Tuning a nanobody against GlcG

The target is the Glc operon protein GlcG from Gammaproteobacteria: MHSRPSLDAQEITALLDAALAEAGRNEWLVSIAVVDDGGHLLAFRRLPGATPSSAQIAIDKARSAALTRRPTRFFADMLSTGQPGAAFLHNVMPMPGGLPLLHEGQCLGGIAASGVRADFDEQIATAGIAALALTEQRHN

The starting binder is a 116-residue nanobody: QLQLVESGGGLVQAGGSLRLSCTASGSTDYEGWFRQGPGKEREFVAYIYTIFGLTYYADSVKGRFTISRDNAKNTLYLQMNSLKSEDTAVYYCAAIKYFSSKSRVWGKGTRVTVSS

Computed backbone of the complex, before any changes:
């Protein structure tokens, strides 16, 4: 029997809300997804005006990051450096914007955004993680 | 274990620059800088996802401050440019060992004073 940490409801909400706030501050219309360590959806928001295709793409990016334990940028870089096999890997979305939630050798899940330039998608996901690190205000 | 030691604080004129350092006794996944001004609560400044080098900044410091890390030396940096009197604070480095709210490890702090 093996015990593993997992995201709780407050952490999931903090991740999503912070990512939404970053998108809102920049007027970026995106979809945002948070998944567990198995790549299953925990939270999702598609902002009004985000393209419909961004919904599944955000989920796929988040799942890819969680299952591979790597930013989806890693696989995008493989494509751009002459490794086209990255496009055919199972459970890989080779577009920046998905980040794993790693902590001391454990994967807690993944977060991703999609709907604007890939660098901005990644910035949204990064803001989500930053706010999770900052949500200790409840312990005060 | 994990211990964080800040250095590099001091007195600097407005418009000047300063670089803070924080040496960690081990590696962590998420590290950041916080600050506490006179009579204020501690506030977020910047963080880095250490393995991937991804950074995020508070709005008040974007474009002026740069966070970076030398992973070989377990040393976190904060380059502070175009300093303002509002940046006067004790600066703390922090590391997040576990996402739960009680896992953050703090350094002792280093004082930065920006004179007009």
């Amino acid at each position: 029997m093996h015990s593993r940490p997992s995201l709780d409801a407050q952490e999931i909400t903090a991740l999503l809300d912070a990512a939404l706030a970053e998108a809102g501050r920049n007027e970026w219309l995106v979809s945002i997804a948070v998944v567990d360590d198995g790549g299953h959806l925990l939270a999702f928001r598609r902002l009004p005006g985000a393209t419909p295709s961004s919904a599944q793409i955000a989920i796929d990016k988040a799942r890819s990051a969680a299952l591979t334990r790597r930013p989806t940028r890693f696989f995008a870089d493989m494509l751009s450096t002459g490794q086209p096999g990255a496009a055919f890997l199972h459970n890989v979305m080779p577009m920046p914007g998905g980040l794993p939630l790693l902590h001391e050798g454990q994967c807690l899940g993944g977060i991703a955004a999609s709907g604007v330039r890939a660098d901005f998608d990644e910035q949204i996901a990064t803001a989500g993680i930053a706010a999770l690190a900052l949500t200790e205000q409840r312990h005060n | 274990q994990l211990q964080l030691v800040e250095s590099g604080g001091g007195l600097v004129q407005a418009g000047g620059s300063l670089r803070l350092s924080c040496t960690a006794s081990g590696s962590t996944d998420y590290e950041g800088w916080f600050r506490q001004g006179p009579g204020k609560e501690r506030e977020f400044v910047a963080y880095i996802y250490t393995i991937f080098g991804l950074t995020y900044y508070a709005d008040s410091v974007k474009g002026r401050f740069t966070i970076s890390r030398d992973n070989a030396k377990n040393t976190l940096y904060l380059q502070m440019n175009s300093l303002k009197s509002e940046d006067t604070a004790v600066y703390y480095c922090a590391a997040i060992k576990y996402f739960s709210s009680k896992s953050r490890v703090w350094g002792k702090g280093t004082r930065v004073t920006v004179s007009s």

The site on GlcG combines a strand, L99 to H103, and its following loop with a helical face running from E122 to L134. Target residues E22 and R25, on another helix, and R70 and P71, in a loop, border it. Nanobody numbering is sequential and follows no antibody scheme.

All structures and outcomes here are computed predictions, and none comes from an experiment. Each step makes one or more swaps in the parent sequence, the best design so far, and is compared with it.

Step 1 is Y49I. Binder Y49 hydrogen-bonds to the backbone of target P100 and L102 and rests against I129. The modelled interface deteriorates, and the swap is dropped. No reliable pose emerges, plausibly because isoleucine lacks both the reach and the hydroxyl to engage the strand.

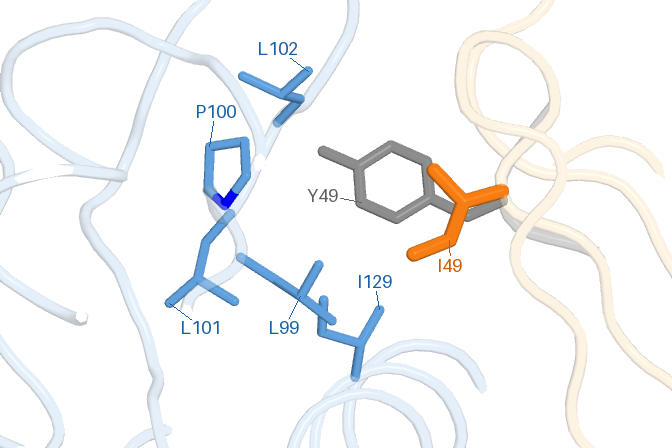
Y49I near target P100, L102 and I129, with the old side chain gray, the new one orange and target residues blue. The close-ups each come from a single predicted structure, whose polar contacts are dashed; the text follows the consensus of the predictions, so the two can differ.

Step 2, S101P, replaces a serine that only grazes target H139. The swap is computed to be unfavorable and is set aside. The binder cannot be placed with confidence, which so faint a contact does not explain.

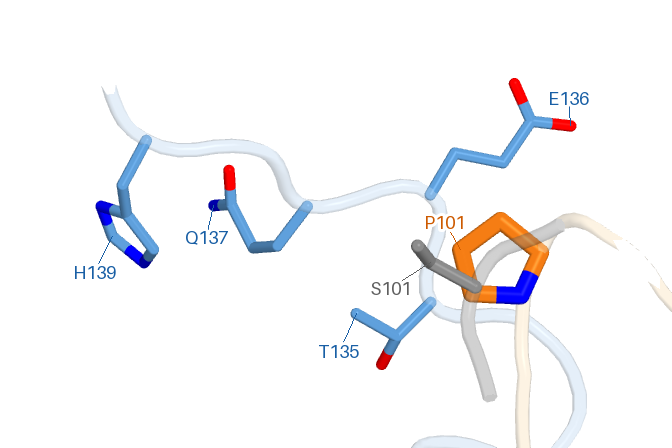
S101P near target T135, E136, Q137 and H139.

Step 3 combines K97R/F99L/S101P. Binder K97 brushes target H103 and E104, F99 lies against target L108, and S101 grazes H139. The modelled interface deteriorates, so the parent sequence stands. The pose is uncertain, and the swaps' shares cannot be separated, although S101P was already unfavorable alone.

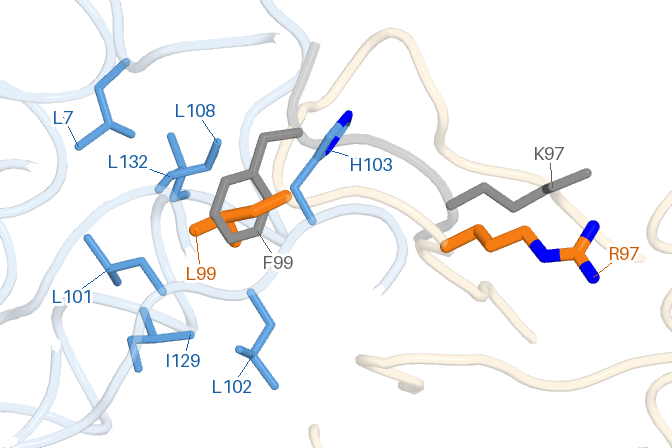
F99L and K97R near target L101, H103 and L108.

Step 4 combines L54I/Y98G/F99L. Binder L54 contacts target L99, Y98 meets target H103 through packing and a backbone hydrogen bond, and F99 contacts target L108. The modelled interface improves, and this becomes the parent sequence.

Binder I54 now sits against target P71 and T126, while G98 makes little contact. Binder L99 nestles among target L101, L102 and L132 and bonds through its backbone to H103. Binder K97 and R104 gain hydrogen bonds to the backbone of target E104 and T135, respectively. A flexible glycine may let leucine settle into this hydrophobic patch, but the step isolates no single swap.

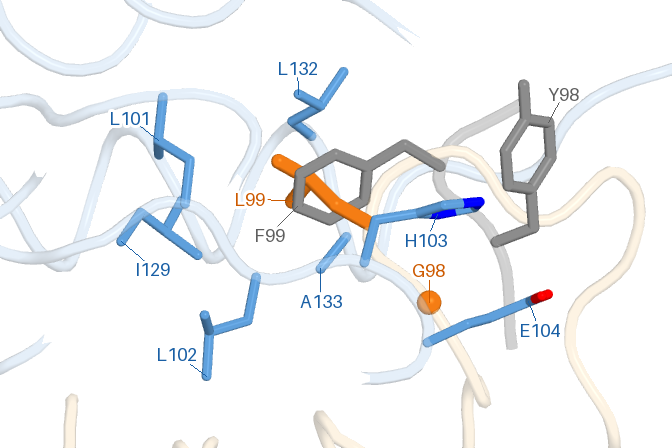
F99L and Y98G near target L101, L102, H103 and L132.

Step 5 tries S101P in the new parent sequence, where the serine skims target H103 and Q137. The modelled interface is about as good as before, and serine stays. Proline contacts target T135, while binder R104 loses its hold on that residue, so gain and loss may cancel. Compared with step 2, this shows how a swap's effect depends on its surroundings.

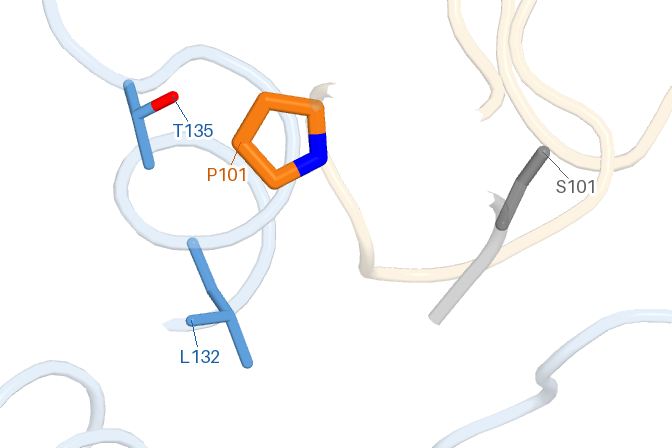
S101P near target L132 and T135, with the old binder laid onto the new pose.

Step 6 is Y49V/Y56F/R104Q. All three old residues pack and form hydrogen bonds: Y49 bonds to the backbone of target P100, Y56 to target E22, and R104 to the backbone of target L134 and T135. The set is computed to be strongly unfavorable and is discarded. No dependable pose remains. Removing both tyrosine hydroxyls is a possible cause, though R104Q may contribute.

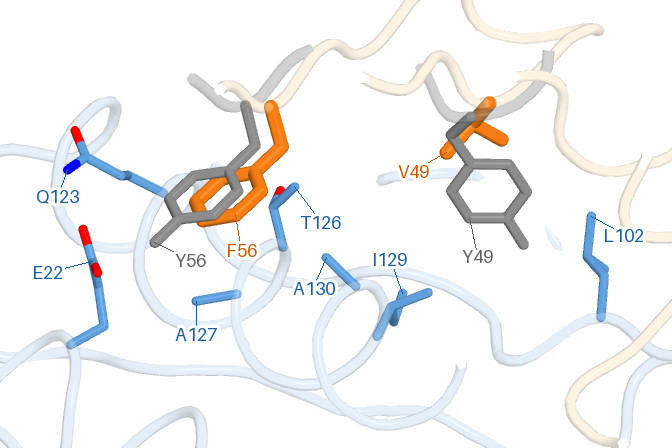
Y56F and Y49V near target E22, L102, T126 and I129.

In step 7, D29H replaces an aspartate that hydrogen-bonds to the backbone of target E104. The modelled interface deteriorates, and aspartate stays. The pose becomes uncertain, perhaps because a bulky ring cannot reproduce the small carboxylate's fit against the loop.

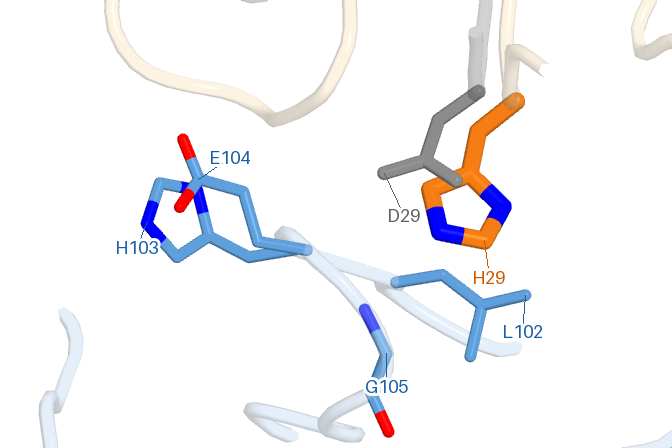
D29H near target H103, E104 and G105.

Step 8, T50V, changes a residue with no steady target contact. The swap is computed to be favorable and is carried forward. Valine has no steady contact either, so contacts do not explain the gain. Trading a hydroxyl for a methyl might help support neighboring binder Y49 and F52.

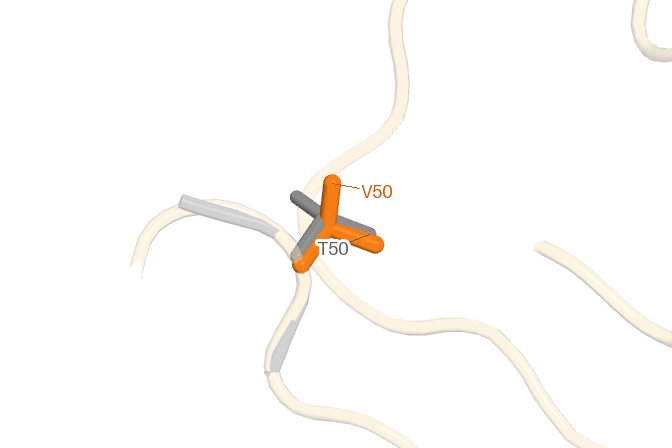
T50V, with no target residue close enough to be drawn.

Step 9, D29E, lengthens the side chain bonded to the backbone of target E104. The result is computed to be unfavorable, leaving the parent sequence as it is. Yet glutamate bonds to the backbone of target E104 and G105 and lies against H103 and E104. Binder Y47 also gains a hydrogen bond to target T126, and binder D59 a salt bridge with target R25. Added contacts evidently guarantee nothing, and ordering a longer side chain may carry a cost.

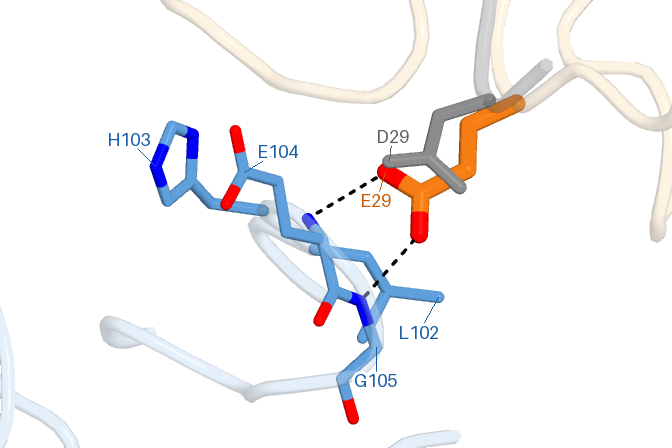
D29E near target H103, E104 and G105.

Step 10, D29N, puts a neutral amide in place of the same carboxylate at target E104. The modelled interface deteriorates, and the swap is dropped. Asparagine only skims target L102 to G105, without the hydrogen bond, and binder Y30 loses contact with target A133. Together, the variants suggest that both aspartate's charge and its short reach matter.

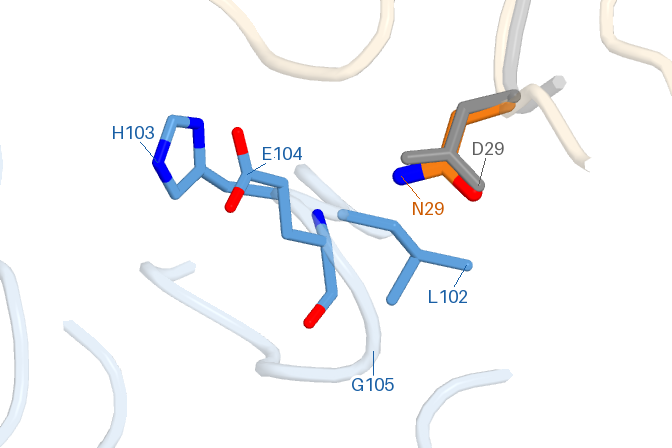
D29N near target L102, H103, E104 and G105.

Step 11, I54L, reverses an earlier swap at a residue now touching target P71. The reversal is computed to be unfavorable, so isoleucine remains. Leucine shifts to target L99 and E122. Binder Y56 and D59 gain polar contacts with target R25, but Y56 loses its packing against target T126, as does R104 against T135. Isoleucine's branch near the backbone may suit the space beside P71 better.

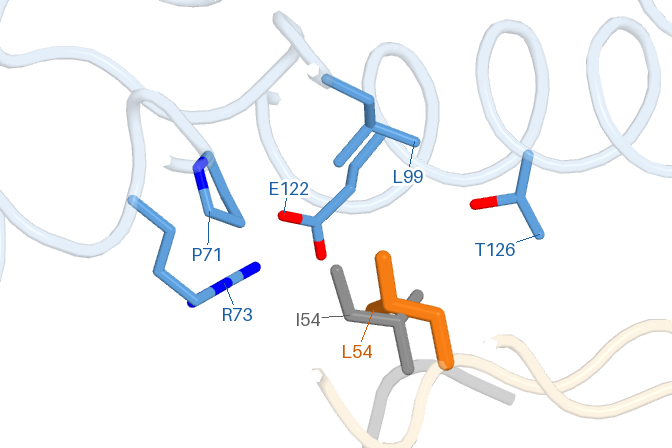
I54L near target P71, L99, E122 and T126.

Step 12 is F52L, at a ring that lies across target R70, P71, P100 and L102. The modelled interface deteriorates sharply, and phenylalanine is kept. The variant has no reliable pose. Aromatic faces stack well against prolines, and leucine probably cannot cover so broad a patch.

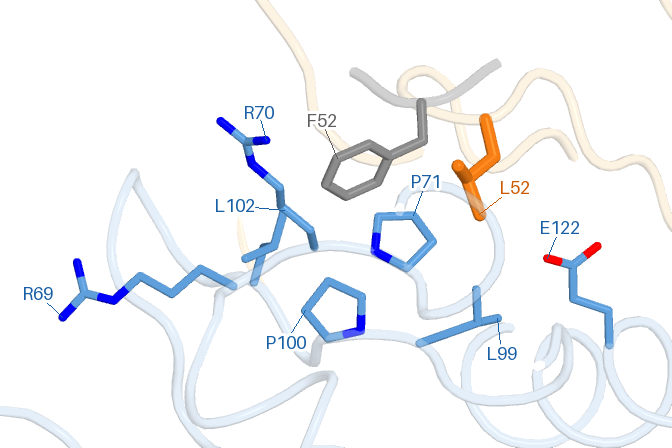
F52L near target R70, P71, P100 and L102.

In step 13, Y56W replaces a tyrosine that hydrogen-bonds to target E22 and packs against it, Q123, T126 and A127. This is computed to be strongly unfavorable and is discarded. Tryptophan touches target E22, T126, A127 and A130 but lacks the hydrogen bond. That loss, along with the added bulk, is the likely cost.

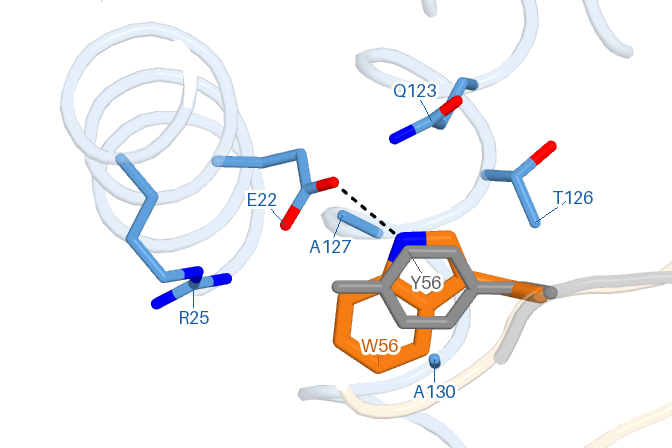
Y56W near target E22, T126, A127 and A130.

Step 14, Y56M, puts a flexible chain in place of that tyrosine between target E22 and the helical face. The modelled interface deteriorates, and tyrosine stays. Methionine retains only target T126 and A127, although binder I96 and L99 gain contacts with target L134 and A133, respectively. Again, packing seems a poor substitute for a ring that presents a hydroxyl to E22.

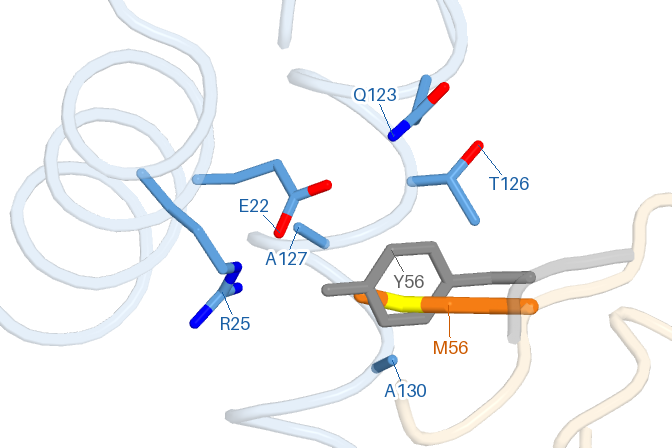
Y56M near target E22, Q123, T126 and A127.

Step 15 is I96T, at a residue resting on target A133. The modelled interface improves greatly, and the swap joins the parent sequence. Threonine keeps that contact, binder Y56 gains a hydrogen bond to target R25, and binder R104 stops packing against target T135. These small shifts hardly explain so large a gain, though a smaller side chain may let the binder sit better on the helix.

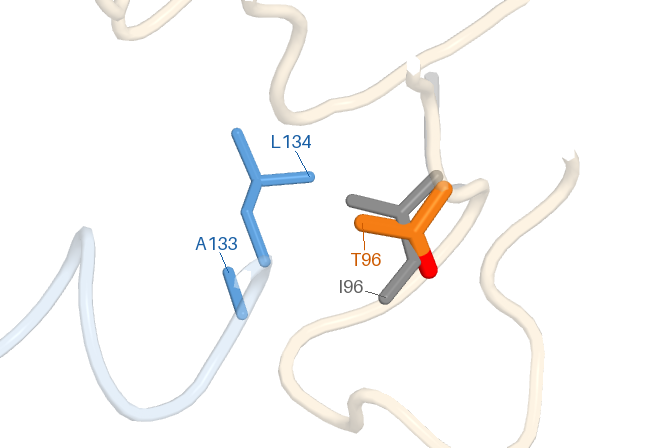
I96T near target A133 and L134.

Step 16 combines I51Y/F52L/K97I. Binder I51 grazes target L102, F52 covers target R70, P71, P100 and L102, and K97 shares a backbone hydrogen bond with target E104. The combination is computed to be strongly unfavorable and is dropped. Y51 makes no steady contact, L52 holds only the prolines, and I97 loses the bond. Binder T96 also leaves target A133, while binder I54 and R104 gain some packing. F52L could account for much of the decline, given step 12.

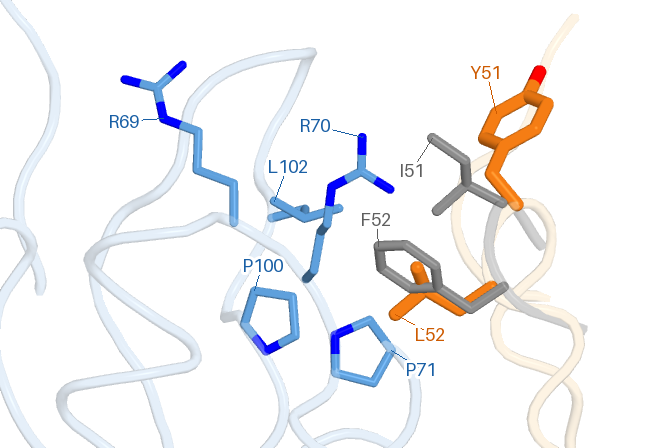
F52L and I51Y near target R70, P71, P100 and L102.

Step 17 tries I54L with T96 present, where binder I54 contacts target P71 and T126. The modelled interface deteriorates, and the parent sequence stands. Leucine again turns to target L99, while binder Y56 loses target T126 and T96 loses target A133. The repeat supports a preference for isoleucine's shape.

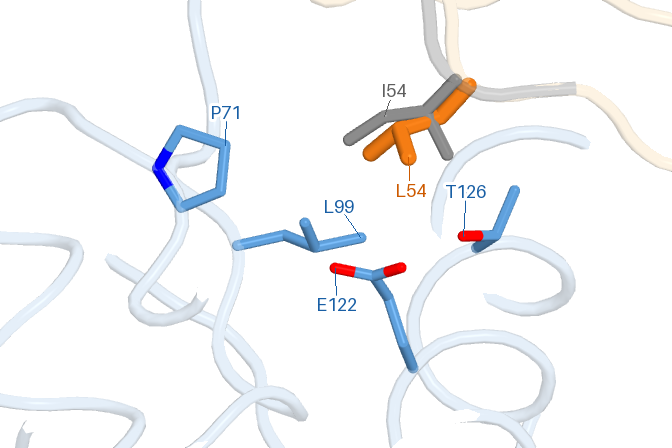
I54L near target P71, L99, E122 and T126.

The best design carries T50V/L54I/I96T/Y98G/F99L, and its confidently modelled interface is far better than the starting one: QLQLVESGGGLVQAGGSLRLSCTASGSTDYEGWFRQGPGKEREFVAYIYVIFGITYYADSVKGRFTISRDNAKNTLYLQMNSLKSEDTAVYYCAATKGLSSKSRVWGKGTRVTVSS

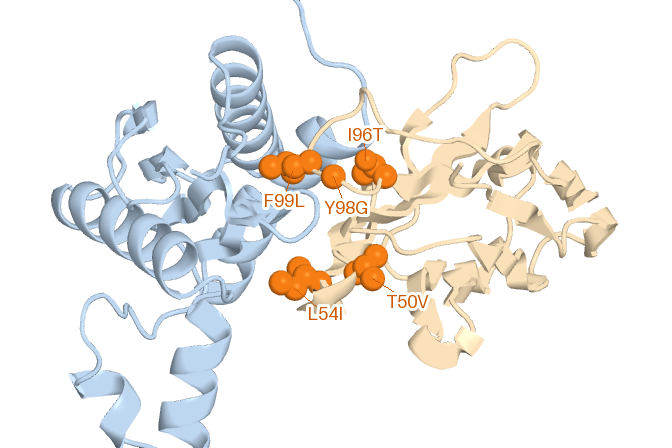
The whole final complex, with the target pale blue, the binder pale orange and side chains that differ from the start as orange spheres.

The predictions favor a binder that hydrogen-bonds along the backbone of GlcG's strand and adjoining loop. Binder Y30 and Y49 serve this role at target P100 and L102, and a short, charged D29 does so at E104. The backbones of binder K97, L99 and S101 add bonds to target E104, H103 and L132.

Around these bonds, the favored side chains are an aromatic F52 over the target's prolines, a beta-branched I54 beside target P71 and T126, and Y56 reaching target E22 and R25. Valine is preferred at binder position 50 and the small threonine at 96. G98 and a leucine at 99 facing target L101 and L132 are supported only as part of a group. Binder F34, Y47 and R104 cover target L134.

The predictions argue against trading the rings at 49 and 52 for smaller aliphatic side chains, removing the hydroxyl-bearing ring at 56, lengthening or neutralizing D29, and returning to leucine at 54. Proline at 101 offers no computed gain.